Target: a bacterial nucleotidyltransferase domain-containing protein.

Target sequence: MNNIKNINKYLKSAKHIRTINDLKRFLKDYFKGTDVKIYLFGSRARGDNSIYSDIDLAVKSDEDIKEKISLLTEILEESYLPYKVDIVDLKNNSYLEEIVKKEGIRWI

Starting nanobody, numbered sequentially along its chain: QLQLVESGGGLVQAGGSMRLSCAASGTLSIIVMGWHRQAPGKQRELVAKIEDVGTRYDDSVKGRFTISRDNTKNTVYLQMNSLKVEDTAVYYCAAFAATSHLLWYWGQGTQVTVSS

The predicted pose of the binder on its target:
């Protein structure tokens, strides 16, 4: 019951996500009150991207955030962002953790 | 718009030292500054970067290179000591601005050549 109301609230919010600044603002609110840290990785973090390259985000948390990430992915797919946003959980992913350690930029 | 101007490159003998400077000008808010290098036939690689949470160095330069930043001038420095022939490369100043584009801005590069 309450989850359905929250989903509809976030889907309405997706219509206001049109720029990278909108995305940053939304992510800060979405993870407010959590221990989540968000790192940029991939071609944009390395500097070898094109202007239309995906936005690759690694999420770090001591808590289980699988459901929050799944919902976030759905919200961003409904947004007006002209970029694909790939969101990957660092938990139990030592390969990605090494990539972020080498090239990551703390974004949030 | 952000412009980066490097200075300080040139020729130096192995074991010697060199200091690179990079001044950033423009209206963008810079969150990371650093140095990358590209040797002939190799990919561009991170040498050192500095952000609010600290500094990071490539393993090949730790203990020999030091990055520092003068925030009042938006200038970053790379002090390179105990230079080796394998440090020969074009060194690029780089800055990352948390703008609407999430982009790196690059200088034109300065050649550092280490002779034996």

All structures and binding outcomes here are computed predictions, not laboratory measurements.

## Glu51 to Gln

The starting nanobody has no reliable placement on the target, so its CDR2 residue Glu51 has no contacts to describe. Is the Glu51 to Gln variant better, worse or a tie?

Prediction: Better. Gln51 lies against target Arg106 and hydrogen-bonds to its backbone, which a neutral amide probably suits better than a charged carboxylate. This variant becomes the parent.

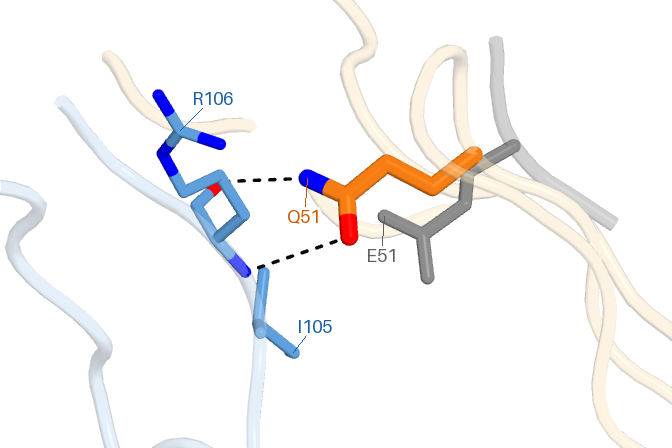
Glu51 to Gln near target Ile105 and Arg106, with the old side chain gray, the new one orange and target residues blue. In every panel, a dashed line is a polar contact in that particular model; the text follows the consensus of the predictions, so the two can differ.

## Arg56 to Tyr

Arg56 in CDR2 hydrogen-bonds to the backbone of target Lys101 and Lys102 and rests against Lys102. Is it true that changing it to Tyr would impair recognition?

Prediction: Not true; recognition is expected to improve. Tyr56 keeps only the packing, but binder Lys49 gains hydrogen bonds to the backbone of target Lys102 and Glu103. The ring may help seat Lys49. The change is kept.

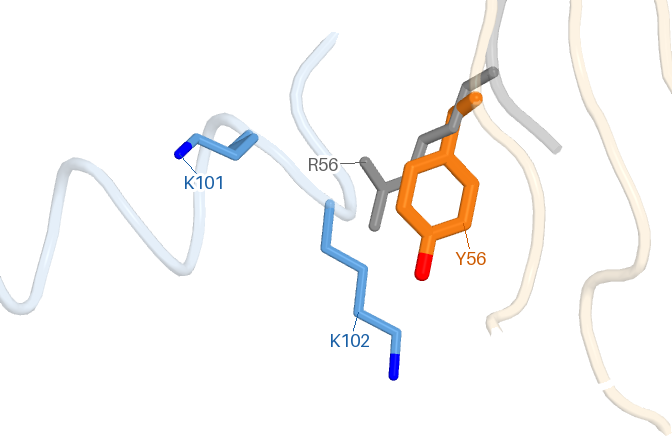
Arg56 to Tyr beside target Lys101 and Lys102.

## Ala98 to Leu

Ala98 in CDR3 hydrogen-bonds through its backbone to target Trp107. Does Ala98 to Leu hurt binding?

Prediction: Yes, it hurts modelled binding. Leu98 touches target Lys24 and Trp107, but the hydrogen bond disappears. A greasy side chain may be a poor neighbour for the lysine's charge. Ala98 stays.

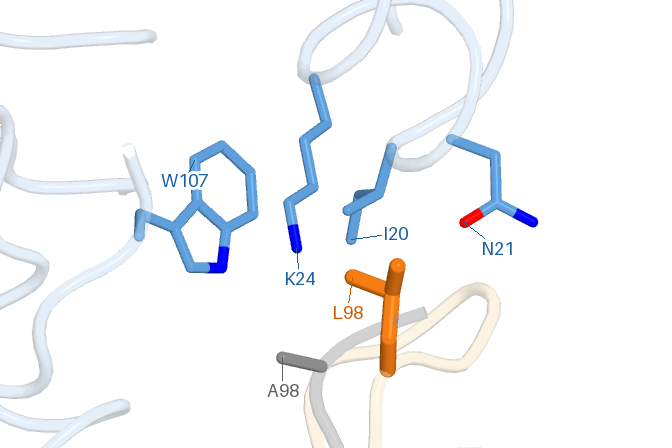
Ala98 to Leu with target Ile20, Asn21, Lys24 and Trp107.

## Tyr56 to Gln

The parent's Tyr56 leans on target Lys102. Which tag fits Tyr56 to Gln: better, worse or tie?

Prediction: Worse. Gln56 hydrogen-bonds to the backbone of target Lys101 and Lys102, as arginine does, while binder Lys49 loses its bond to the latter. Aromatic packing seems worth more here than direct hydrogen bonds, and the parent stands.

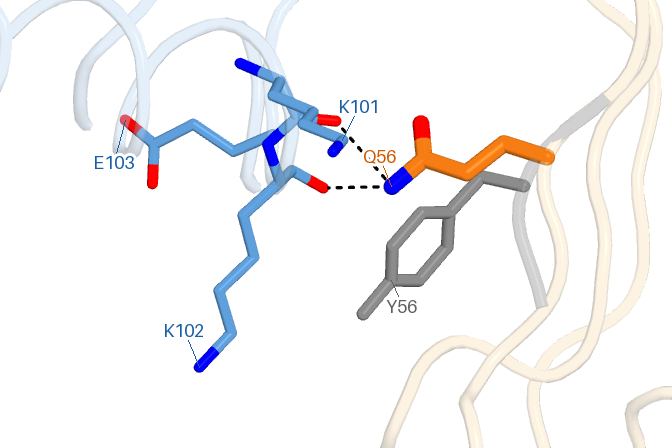
Tyr56 to Gln near target Lys101, Lys102 and Glu103.

## Ile31 to Tyr

Ile31 in CDR1 sits against target Ile105. Ile31 to Tyr would impair recognition: true?

Prediction: True, modelled recognition suffers. Tyr31 finds no lasting contact, and binder Lys49 and Trp104 lose hydrogen bonds to target Lys102 and Ala45, respectively. The ring is probably too bulky here. The change is dropped.

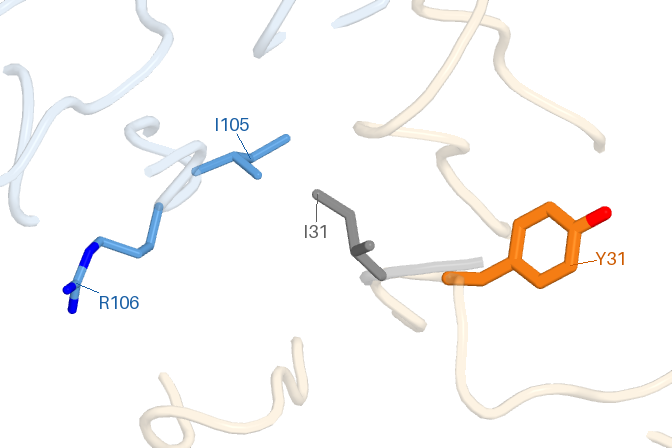
Ile31 to Tyr beside target Ile105 and Arg106.

## Leu102 to Gln

Leu102 in CDR3 nestles among target Ile20, Leu40, Arg44, Ile55 and Trp107. Does changing it to Gln hurt binding?

Prediction: Yes, predicted binding is far worse. Gln102 holds none of those contacts, though binder Ser100 now meets target Thr19. The largely hydrophobic pocket probably cannot repay an amide for leaving water. Leucine stays.

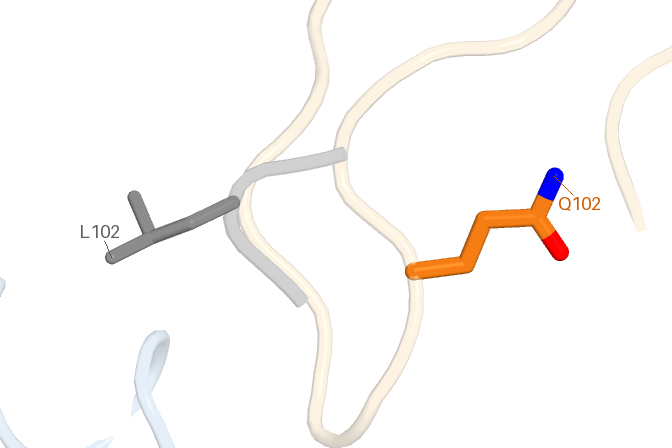
Leu102 to Gln, with the old binder overlaid on the new pose and no target residue near enough to draw.

## Tyr56 to Glu

Binder Tyr56 lies along target Lys102. Does Tyr56 to Glu rate as better, worse or a tie?

Prediction: Worse. Glu56 makes no steady contact, despite the target's lysines. Binder Lys49 loses its bonds to target Lys102 and Glu103, and binder Gln51 its packing against target Arg106. CDR3 gains contacts with target Tyr52 and Tyr83, suggesting that the binder shifts without the ring. The parent is unchanged.

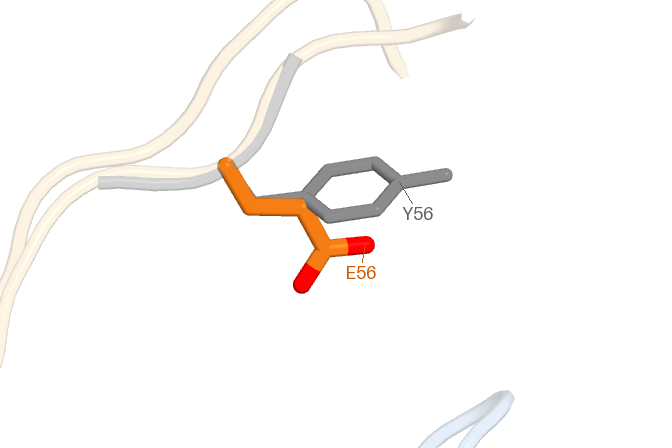
Tyr56 to Glu, with the old binder overlaid on the new pose and no target residue within drawing range.

## Gln51 to Trp

Binder Gln51 touches target Arg106 and hydrogen-bonds to its backbone. Is it true that Gln51 to Trp would impair recognition?

Prediction: True, and severely. The binder no longer has a dependable modelled placement. The large indole probably cannot fit where the amide meets the target's strand. Gln51 is retained.

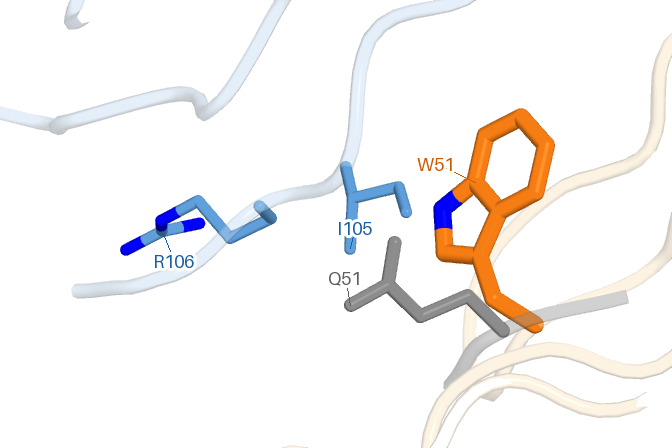
Gln51 to Trp with target Ile105 and Arg106.

## Lys49 to Ser

Lys49 in CDR2 hydrogen-bonds to the backbone of target Lys102, Glu103 and Gly104, where a helix ends. Does Lys49 to Ser hurt binding?

Prediction: Yes, binding is expected to weaken. Ser49 has no stable partner and is probably too short to reach those carbonyls. Binder Gln51 gains a bond to the backbone of target Gly104 but stops packing against Arg106. Lysine stays.

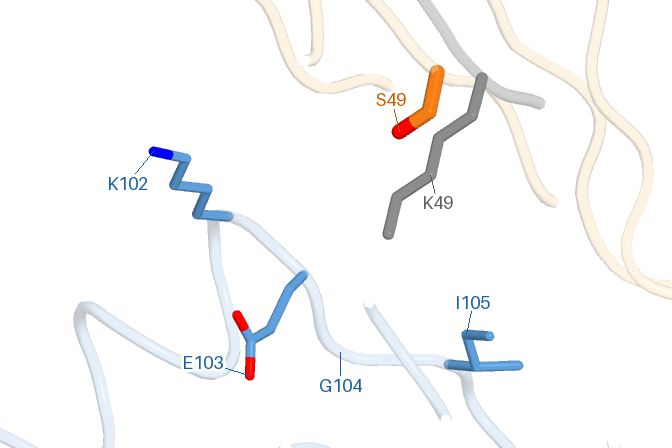
Lys49 to Ser near target Lys102, Glu103, Gly104 and Ile105.

## Leu102 to Asp

Binder Leu102 occupies the pocket of target Ile20, Leu40, Arg44, Ile55 and Trp107. Is Leu102 to Asp better, worse or a tie?

Prediction: Worse. Asp102 forms a salt bridge with target Lys24, and binder His101 gains a hydrogen bond to target Tyr83. These apparently fail to replace the lost hydrophobic packing, and the change is set aside.

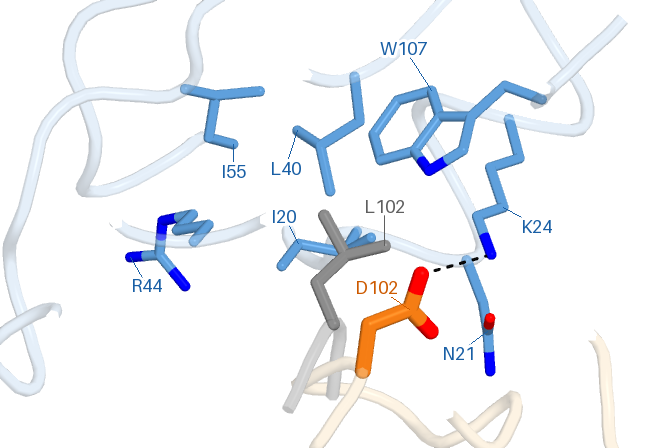
Leu102 to Asp with target residues including Ile20, Lys24, Leu40 and Trp107.

## Ala98 to Asp

The parent's Ala98 offers only a backbone hydrogen bond to target Trp107. Ala98 to Asp would impair recognition: true?

Prediction: Not true; computed recognition improves. Asp98 forms a salt bridge with target Lys24, and both touches and hydrogen-bonds to Trp107. Unlike leucine, it complements the lysine's charge, which likely explains the gain. This variant is the new parent.

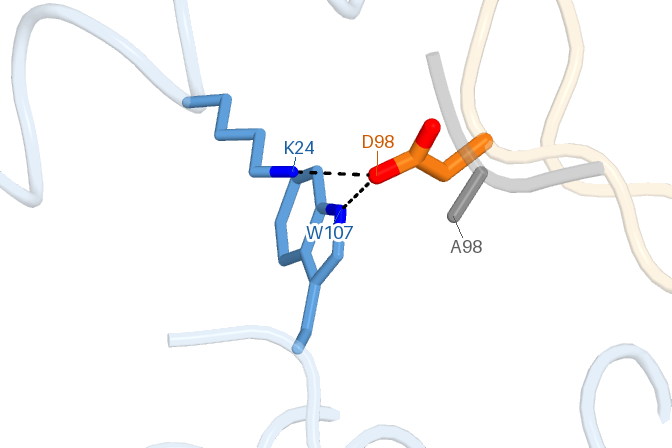
Ala98 to Asp beside target Lys24 and Trp107.

## Leu102 to Glu

In this parent, Leu102 still fills the pocket around target Leu40 and Ile55. Does Leu102 to Glu hurt binding?

Prediction: Yes, modelled binding falls sharply. Glu102 touches target Ile20 and Trp107, hydrogen-bonds to Trp107 and pairs with Lys24, but abandons the rest of the pocket. Binder Asp98 loses its hold on that tryptophan, so the two acids may compete for partners. Leucine remains.

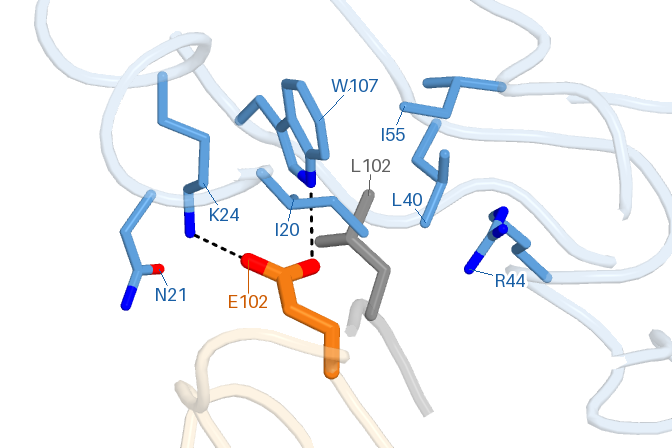
Leu102 to Glu with target residues including Ile20, Lys24, Ile55 and Trp107.

## Ser100 to Pro

Ser100 in CDR3 only grazes target Ile20 and Tyr83. Which tag suits Ser100 to Pro: better, worse or tie?

Prediction: Better. Pro100 merely brushes target Ile20, while binder Thr99 now rests on target Asn21. The contacts explain little, though proline may stiffen the loop in a useful shape. The change is carried forward.

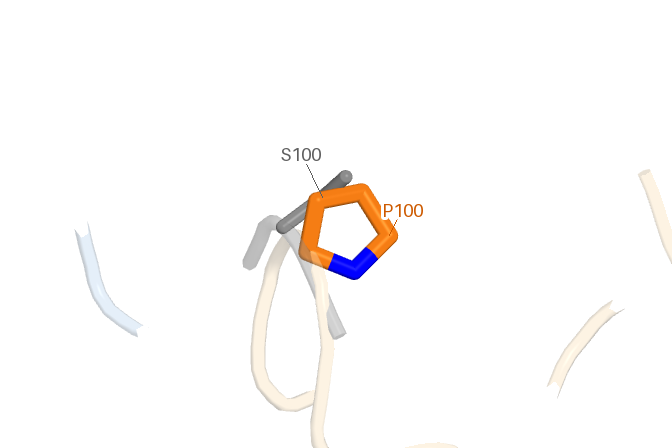
Ser100 to Pro, with no target residue close enough to show.

## Gln51 to Met

Binder Gln51 now lies against target Ile105 and Arg106 and bonds to the latter's backbone. Is it true that Gln51 to Met would impair recognition?

Prediction: True, by a large computed margin. Met51 only skims target Gly104 and Ile105. It is similar in size to glutamine but cannot donate a side-chain hydrogen bond, which suggests that the amide matters. Glutamine stays.

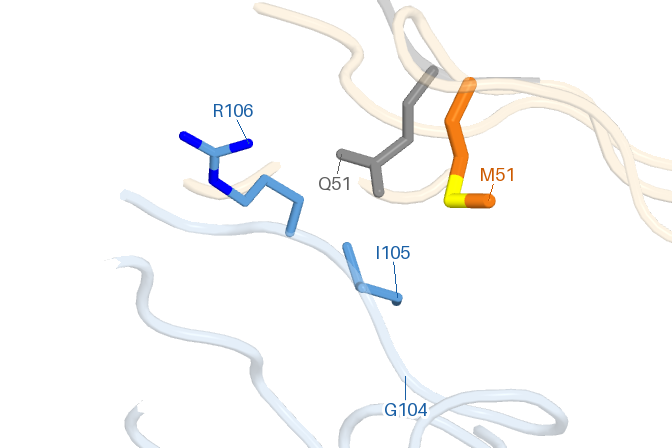
Gln51 to Met near target Gly104, Ile105 and Arg106.

## Leu102 to Asp alongside Asp98 and Pro100

With Asp98 and Pro100 in the parent, its Leu102 occupies the same target pocket. Does Leu102 to Asp hurt binding in this setting?

Prediction: Yes, predicted binding is much worse. Asp102 touches only target Ile20. Binder Asp98 lets go of target Trp107, and binder Gln51 of target Ile105, although binder Trp104 gains packing against target Ala45 and Arg46. Lost pocket packing, now with no salt bridge from Asp102, is the likely cause. The parent stands.

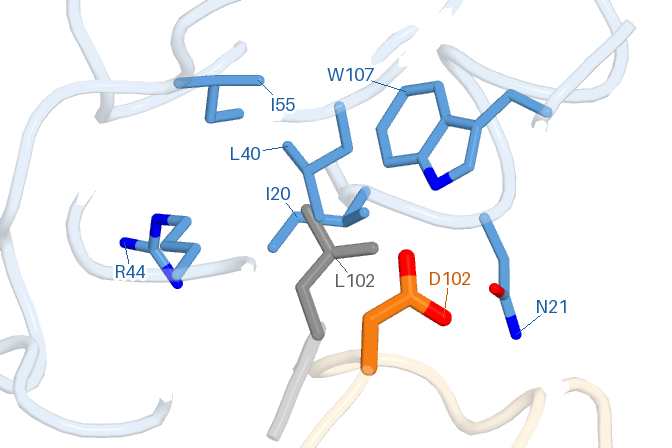
Leu102 to Asp with target residues including Ile20, Leu40, Arg44 and Trp107.

## Leu102 to Asn

Binder Leu102 contacts target Ile20, Leu40, Arg44, Ile55 and Trp107. Is a change to Asn, uncharged and similar in size, better, worse or a tie?

Prediction: Far worse. Asn102 keeps only target Ile20, and binder Asp98 and Gln51 lose the same contacts as in the preceding variant. Gains at target Asn21 and Ala45 do not compensate. Polarity, even without charge, appears to be the problem. Leucine is kept.

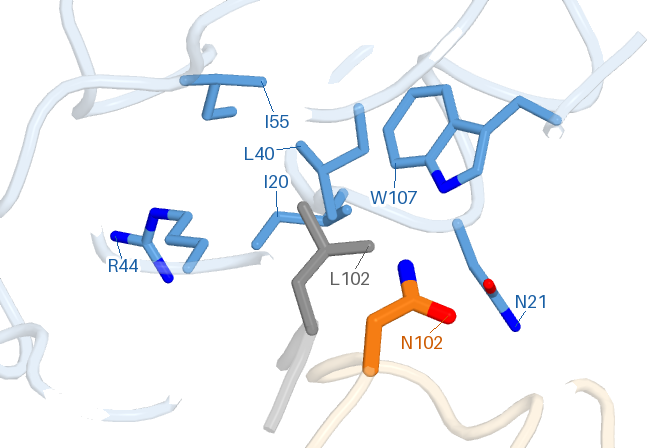
Leu102 to Asn with target residues including Ile20, Leu40, Ile55 and Trp107.

## What does this target want from a binder?

The best design combines Glu51 to Gln, Arg56 to Tyr, Ala98 to Asp and Ser100 to Pro. It ranks far above the start, with a confidently predicted interface.

Final sequence: QLQLVESGGGLVQAGGSMRLSCAASGTLSIIVMGWHRQAPGKQRELVAKIQDVGTYYDDSVKGRFTISRDNTKNTVYLQMNSLKVEDTAVYYCAAFADTPHLLWYWGQGTQVTVSS

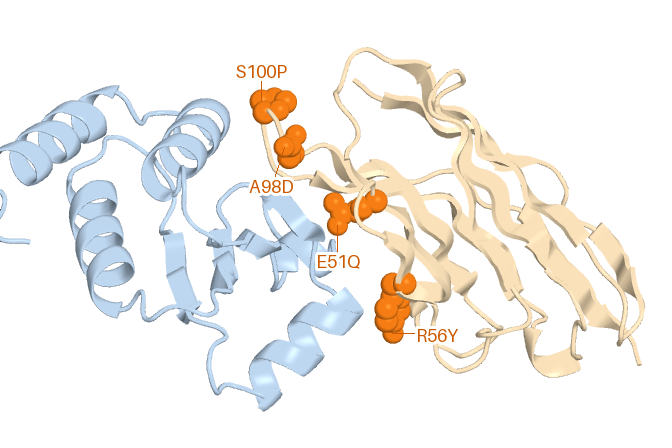
The whole final complex, with the target pale blue, the binder pale orange and side chains that differ from the start as orange spheres.

In CDR3, the predictions favor hydrophobic Leu102 for the pocket of target Ile20, Leu40, Arg44, Ile55 and Trp107, acidic Asp98 for target Lys24 and Trp107, and Pro100, perhaps for loop shape. Binder His101 and Trp104 add hydrogen bonds around target Arg44.

In CDR2, they favor hydrogen-bond donors matched to the target's backbone: long Lys49 for target Lys102 through Gly104, and the amide of Gln51 for target Arg106. Aromatic binder Tyr56 covers target Lys101 and Lys102, while binder Ile31, Val32, Phe96 and Trp104 give target Ile105 nonpolar neighbours.

The predictions disfavor polar or acidic residues at binder position 102, replacing the amide at 51, shortening Lys49, removing the ring at 56, tyrosine at 31 and leucine at 98. A new salt bridge appears to help when it adds to the hydrophobic anchor, but not when it takes the anchor's place.